A nanobody against an integron gene cassette protein

The target is an integron gene cassette protein, or possibly one domain of it.

Target sequence: MQDVDQLPPVKQGLWFFAGVTTCHVHIVRHHTLYGTGDADDPPELARDREVECYYIRFDKPHTPVPWQDGGAALSLREAVFLAERRLGPVVCWAD

The binder is a nanobody, numbered sequentially along its chain rather than by an antibody scheme.

Starting sequence: QVQLQESGGGLVQAGGSLRLSCAASGNTFRRYDMGWYRQAPGKEREFVAAILYTGTKFYADSVKGRFTISRDNAKNTVYLQMNSLKPEDTAVYYCASFGGEYWGQGTQVTVSS

Predicted structure:
Amino acid sequence: MQDVDQLPPVKQGLWFFAGVTTCHVHIVRHHTLYGTGDADDPPELARDREVECYYIRFDKPHTPVPWQDGGAALSLREAVFLAERRLGPVVCWAD
Amino acid sequence: QVQLQESGGGLVQAGGSLRLSCAASGNTFRRYDMGWYRQAPGKEREFVAAILYTGTKFYADSVKGRFTISRDNAKNTVYLQMNSLKPEDTAVYYCASFGGEYWGQGTQVTVSS
Repeated sequence: MQDVDQLPPVKQGLWFFAGVTTCHVHIVRHHTLYGTGDADDPPELARDREVECYYIRFDKPHTPVPWQDGGAALSLREAVFLAERRLGPVVCWAD
Repeated sequence: QVQLQESGGGLVQAGGSLRLSCAASGNTFRRYDMGWYRQAPGKEREFVAAILYTGTKFYADSVKGRFTISRDNAKNTVYLQMNSLKPEDTAVYYCASFGGEYWGQGTQVTVSS
């Protein structure tokens, strides 16, 4: 994940922790979908895949790291949807 | 410490315009991400618009196309240009830094029918 956090976002947004604290969310395009490494998962989840994908990175108060893992998607549209579902009900995107 | 002072509120008829200003005092205004928020009586405070220190702008869906946020770092000031005002825009408008650390005292905007 460190290499993802060094990339410029393809989409920038705001989300609101506890409804009041304004925080950042980024969507970052990447070429590696990192696997879970869990043998109980199907191979397409457990292993790294070389595929265009989109990582969701967000901050929030009271954490020791600057960016939290919001998951990944295989398209920008899906990444936006997942970010809104996880961080909603309100996420405000820049153009 | 940063102190924030809003101005430019008032009474205006629907369809009219107002320009709000938020003057900041303090050493590092140009490094702050700044936002406008509003609160109507009996309602929770809601996000209106924001401008990052980089110049990137954000708007709530309810104000897109009608409101414009801008900043003038030489004057330590953030502006909110409000056009095509509607009665539902009636609220106390606050400017604030991100993270909720610094808030202005608010300025009343009242839009009559």

The site comprises the target's strand residues Gln12, Gly13, Leu14, Phe16 and Thr21 to His24, with loop residues Asp59 to Pro61 and Cys92 to Asp95. All structures and binding effects here are computer predictions, not measurements.

At the start, the binder's Asp33 in CDR1 hydrogen-bonds to target His24, and its framework Tyr37 to target Thr22. Framework Phe47 rests against the target's Leu14, Phe16 and Cys92, while Phe58 in CDR2 and Phe98 in CDR3 also lie against the site. Each round makes one substitution in the binder and is judged against the incumbent, the best design so far.

Round 1. Phe98His underperforms the starting design in silico. In CDR3, the phenylalanine lies against the target's Leu14, Thr22 and His24. Histidine keeps a ring but is more polar, which may suit this partly hydrophobic patch less well. The variant cannot be placed reliably, so its contacts are unknown.

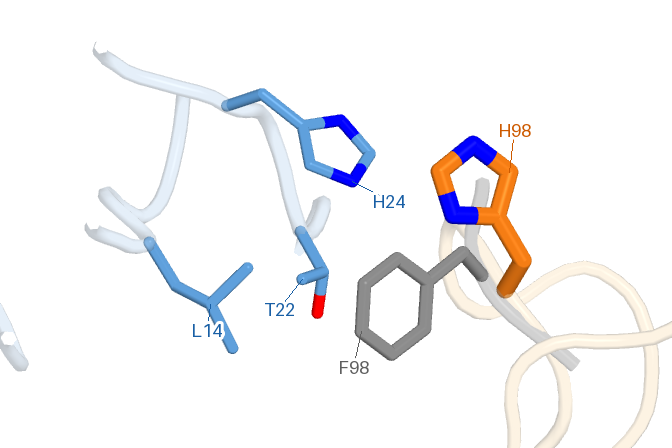
Phe98His beside target Leu14, Thr22 and His24, with the old side chain gray, the new one orange and target residues blue. Throughout, dashed lines are the polar contacts of just the one model drawn; the text goes by what most predictions agree on, which may be fewer bonds.

Round 2. With Phe58Val, the nanobody is less likely to bind, by the model. The CDR2 ring spans the target's Gln12, Gly13, Leu14, Cys92, Trp93 and Ala94, bridging a strand and a loop. Valine retains only Leu14, Cys92 and Ala94, suggesting that a small branched side chain cannot cover this surface.

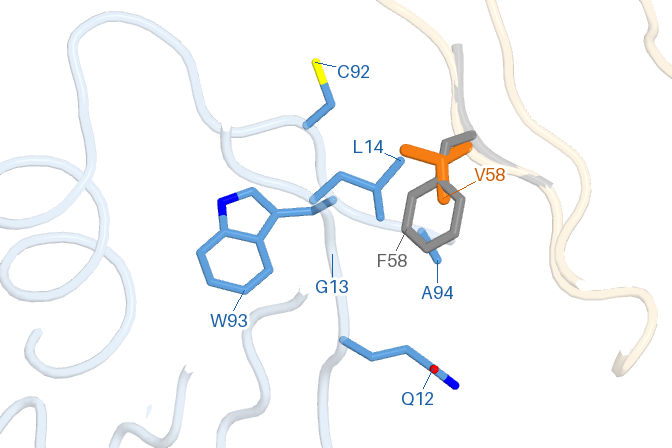
Phe58Val with target Gln12 to Leu14 and Cys92 to Ala94.

Round 3. Phe98Ser also underperforms in silico. Serine only grazes target Thr22 and loses the ring's contacts with Leu14 and His24. It is probably too short and polar to fill the space.

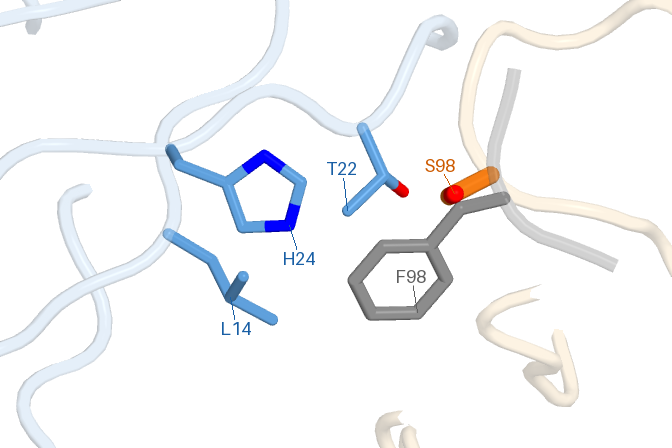
Phe98Ser with target Leu14, Thr22 and His24.

Round 4. Phe58Leu is far less likely to bind, by the model, and yields no dependable placement. Leucine is hydrophobic but lacks the flat face that phenylalanine lays over target Gly13 and Trp93, so shape may matter. Why it fares worse than the smaller valine is unexplained.

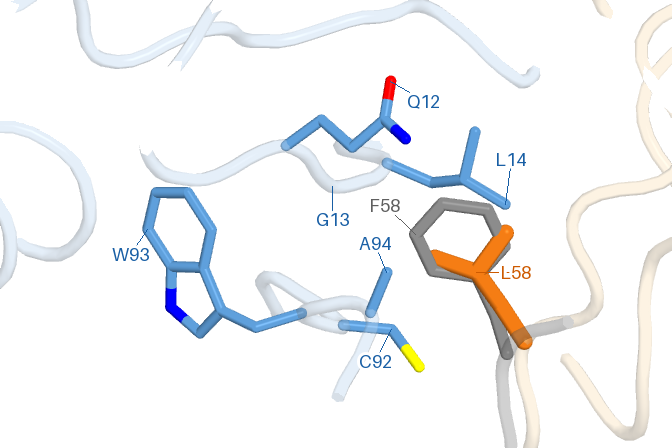
Phe58Leu with target Gln12 to Leu14 and Cys92 to Ala94.

Round 5. Phe58Asp underperforms badly in silico, and the complex becomes uncertain. A short, charged side chain replaces the ring beside target Leu14 and Trp93. Burying a carboxylate there would likely cost its contact with water and offer little in return.

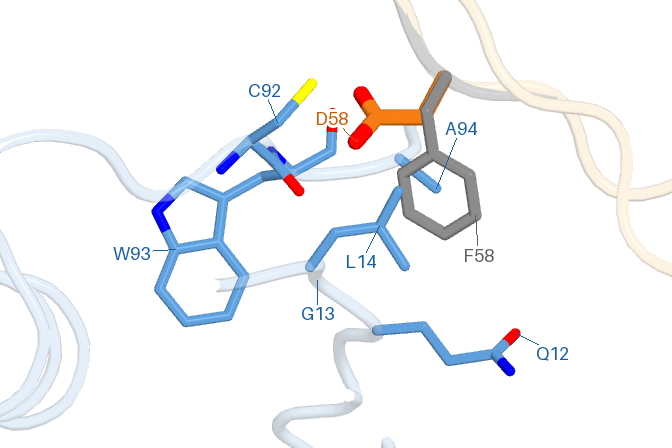
Phe58Asp, overlaid on the earlier design's pose, with target Gln12 to Leu14 and Cys92 to Ala94.

Round 6. By the model, Phe98Pro makes binding less likely. Proline keeps contact with target Thr22 but reaches neither Leu14 nor His24. Its ring folds back onto the backbone, which limits its reach and may also constrain CDR3. The starting design remains the incumbent.

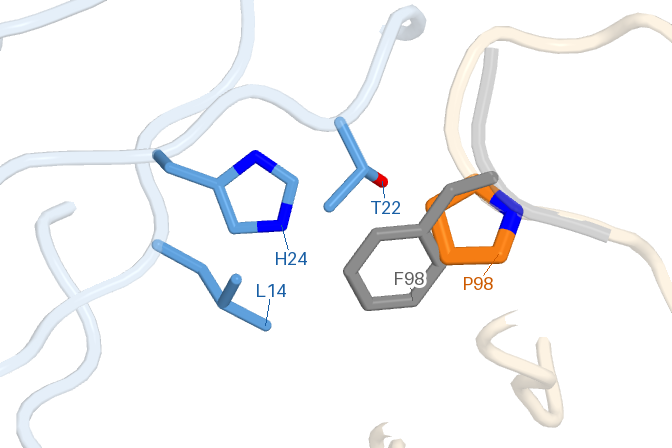
Phe98Pro with target Leu14, Thr22 and His24.

Round 7. Gly99Met outperforms the starting design in silico and becomes the incumbent. The CDR3 glycine merely brushes target Thr21 and Thr22. Methionine nestles against the target's Cys23, Asp59, Lys60 and Pro61, and its backbone hydrogen-bonds to the backbone of Thr22. Binder Tyr37 also gains packing against Thr22. The long, flexible side chain plausibly fills unused space between strand and loop, while giving up glycine's freedom may steady the backbone for pairing.

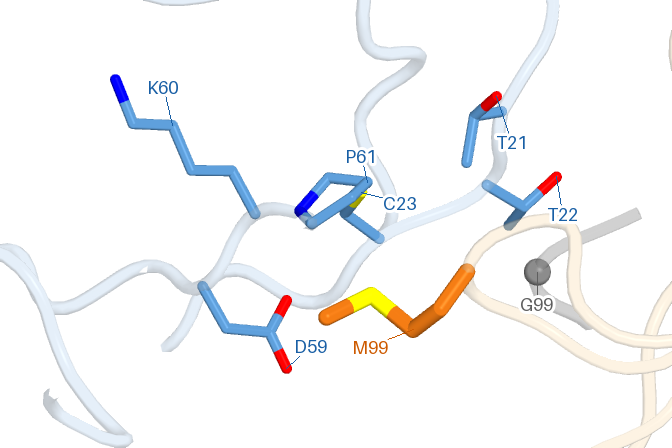
Gly99Met with target Thr21 to Cys23 and Asp59 to Pro61.

Round 8. Thr56Val performs about the same as the incumbent in silico and is not kept. This CDR2 position only skims target Gln12 and Ala94, before and after. Trading a hydroxyl for a methyl seems to matter little at the rim of the interface.

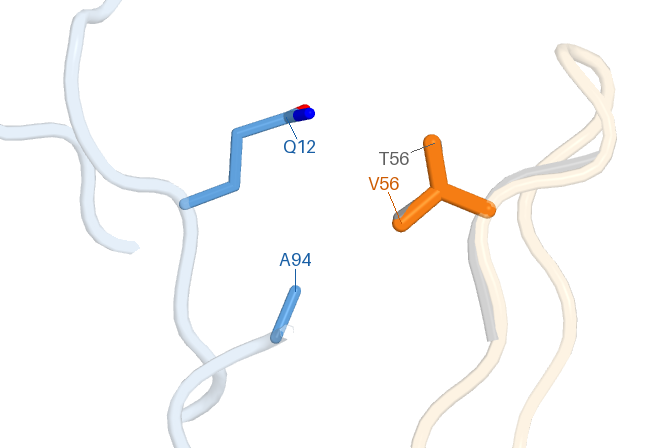
Thr56Val with target Gln12 and Ala94.

Round 9. Phe58Gln leaves the nanobody much less likely to bind, by the model. No trustworthy arrangement of the complex emerges. Glutamine is uncharged and has reach, but its polar amide is presumably a poor substitute for a ring against target Leu14 and Trp93.

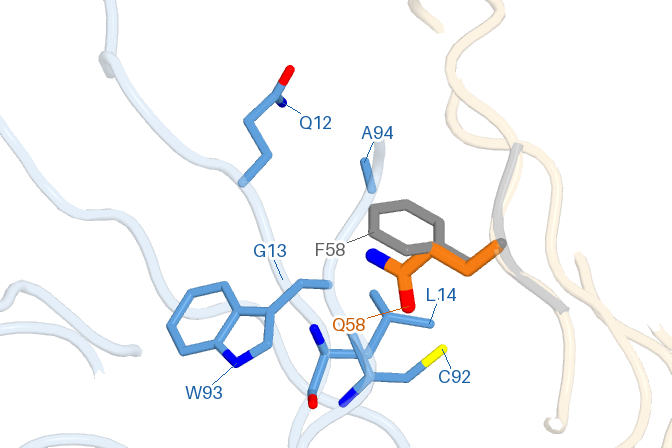
Phe58Gln, overlaid on the earlier design's pose, with target Gln12 to Leu14 and Cys92 to Ala94.

Round 10. In silico, Phe58Ser underperforms by a wide margin. Its position on the target is unresolved, but so small a side chain could hardly span the strand and loop that phenylalanine joins.

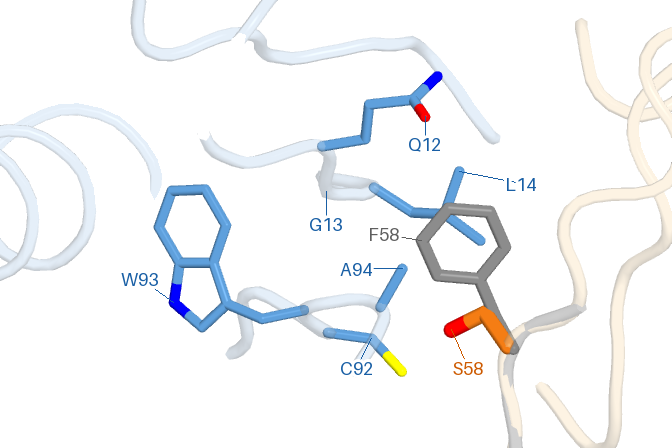
Phe58Ser, overlaid on the earlier design's pose, with target Gln12 to Leu14 and Cys92 to Ala94.

Round 11. Tyr59Gly is about as likely to bind as the incumbent, by the model, and is set aside. Tyrosine and glycine alike make only glancing contact with target Cys92. Although it follows Phe58 in CDR2, this side chain apparently contributes little to the interface.

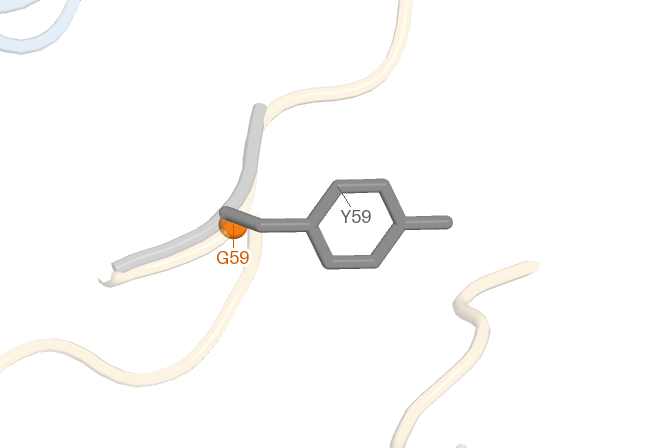
Close-up of Tyr59Gly, with no target residue near enough to draw.

Round 12. Phe58Asp, now in the design carrying Met99, again underperforms heavily in silico. The placement is once more unreliable. The added CDR3 contacts do not appear to compensate for exchanging the ring for a charge.

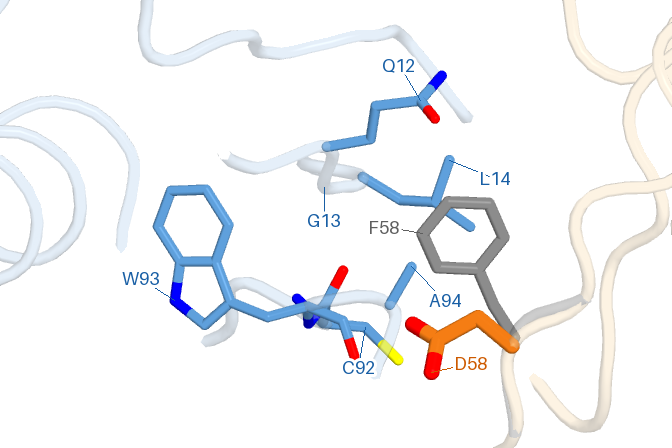
Phe58Asp, overlaid on the earlier design's pose, with target Gln12 to Leu14 and Cys92 to Ala94.

Round 13. The model makes Phe58Glu far less likely to bind, and cannot settle where it sits. Glutamate reaches further than aspartate but would bring the same charge to the largely nonpolar surface around target Leu14 and Ala94.

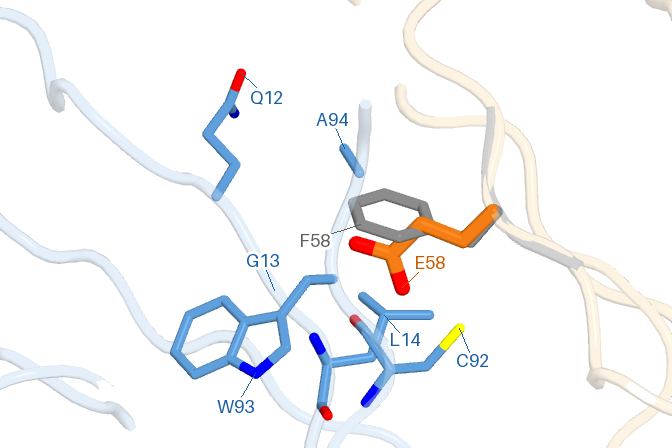
Phe58Glu, overlaid on the earlier design's pose, with target Gln12 to Leu14 and Cys92 to Ala94.

Round 14. Phe98Leu outperforms the incumbent in silico and replaces it, with Met99 carried along. Leucine keeps target Thr22 and His24 but gives up Leu14. Binder Met99 now reaches His24 too, while Tyr37 loses its extra packing against Thr22. A compact hydrophobic side chain may leave its neighbor room to settle, though leucine is tested only alongside Met99.

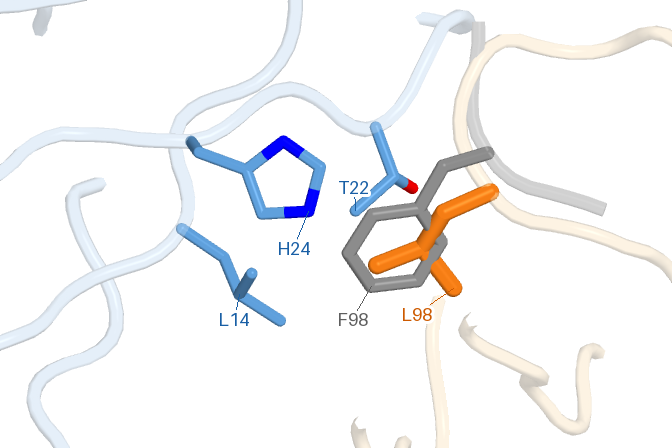
Phe98Leu with target Leu14, Thr22 and His24.

Round 15. Tyr59Glu makes no appreciable difference in silico, so tyrosine stays. The faint contact with target Cys92 persists. Tolerance of both a charge and glycine suggests that this side chain points away from the target.

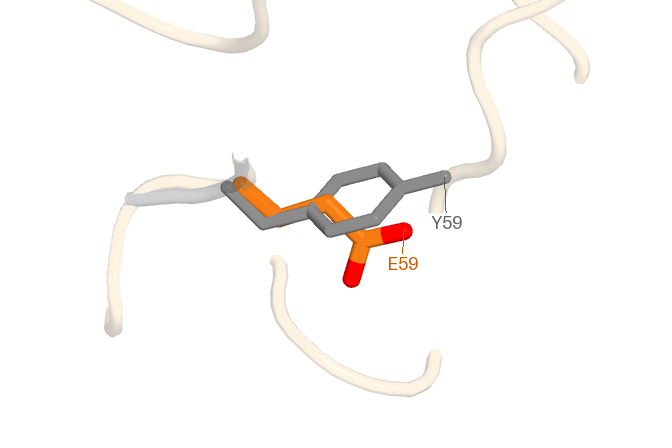
Close-up of Tyr59Glu, with no target residue near enough to draw.

Round 16. Phe58Tyr is much less likely to bind, by the model. The ring still covers the target's Gly13, Leu14, Cys92, Trp93 and Ala94, losing only Gln12. That small change does not explain so large a drop. Perhaps the added hydroxyl is crowded, or buried without a partner.

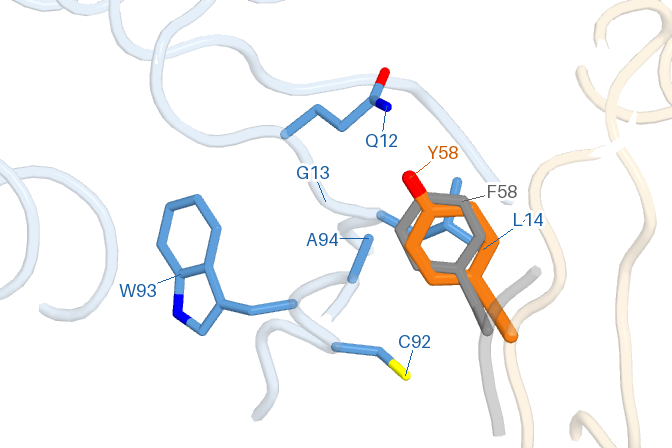
Phe58Tyr with target Gln12 to Leu14 and Cys92 to Ala94.

Round 17. Thr56Val, repeated with Leu98 in place, is again level with the incumbent in silico and is not adopted. Its light touch on target Gln12 and Ala94 is unchanged, consistent with a peripheral position.

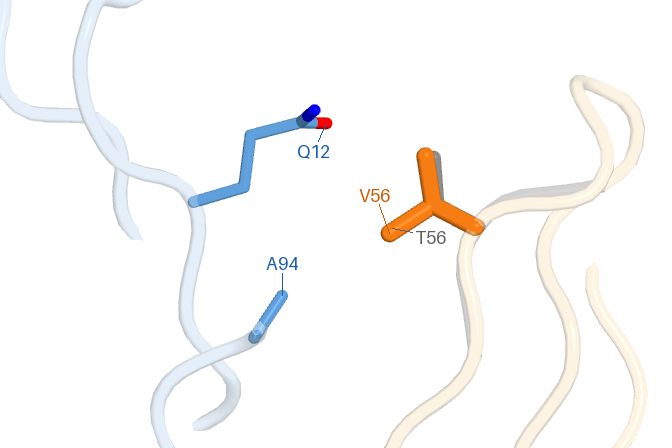
Thr56Val with target Gln12 and Ala94.

Round 18. Leu98Met underperforms in silico, and leucine is retained. Methionine regains target Leu14 while keeping Thr22 and His24, and binder Tyr37 leans on Thr22 again, but Met99 loses His24. This restores the pattern seen with phenylalanine, suggesting that the joint fit of binder positions 98 and 99 matters more than reaching Leu14.

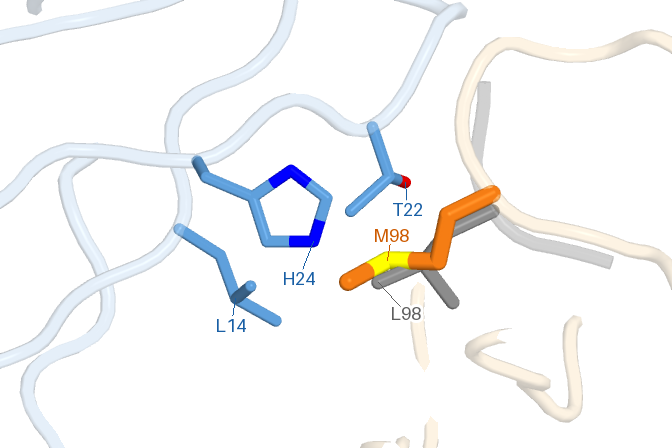
Leu98Met with target Leu14, Thr22 and His24.

The best design overall carries Phe98Leu + Gly99Met. It is far more likely to bind than the starting design, by the model, although its predicted interface is only moderately confident.

Final sequence: QVQLQESGGGLVQAGGSLRLSCAASGNTFRRYDMGWYRQAPGKEREFVAAILYTGTKFYADSVKGRFTISRDNAKNTVYLQMNSLKPEDTAVYYCASLMGEYWGQGTQVTVSS

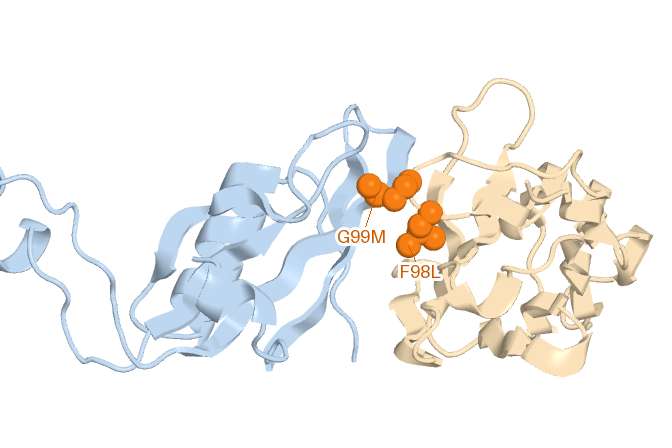
The final complex, with the target pale blue, the binder pale orange and the side chains that differ from the start as orange spheres.

The predictions favor a binder that covers the target's strands and adjoining loops with well-fitted hydrophobic side chains. Binder position 58 wants phenylalanine, lying across target Gln12 to Leu14 and Cys92 to Ala94. Every replacement tried fares worse, whether aliphatic, polar, acidic or even tyrosine. Position 99 favors methionine over glycine, pairing its backbone with target Thr22 and reaching Cys23, His24 and the Asp59 to Pro61 loop. Beside it, position 98 does best with leucine against target Thr22 and His24.

Binder Asp33 and Tyr37 keep their hydrogen bonds to target His24 and Thr22, and Phe47 still covers Leu14 and Phe16, though none of these binder positions is tested by substitution. Binder positions 56 and 59 tolerate the changes tried but gain nothing. The predictions argue against histidine, serine, proline or methionine at position 98, and above all against disturbing Phe58.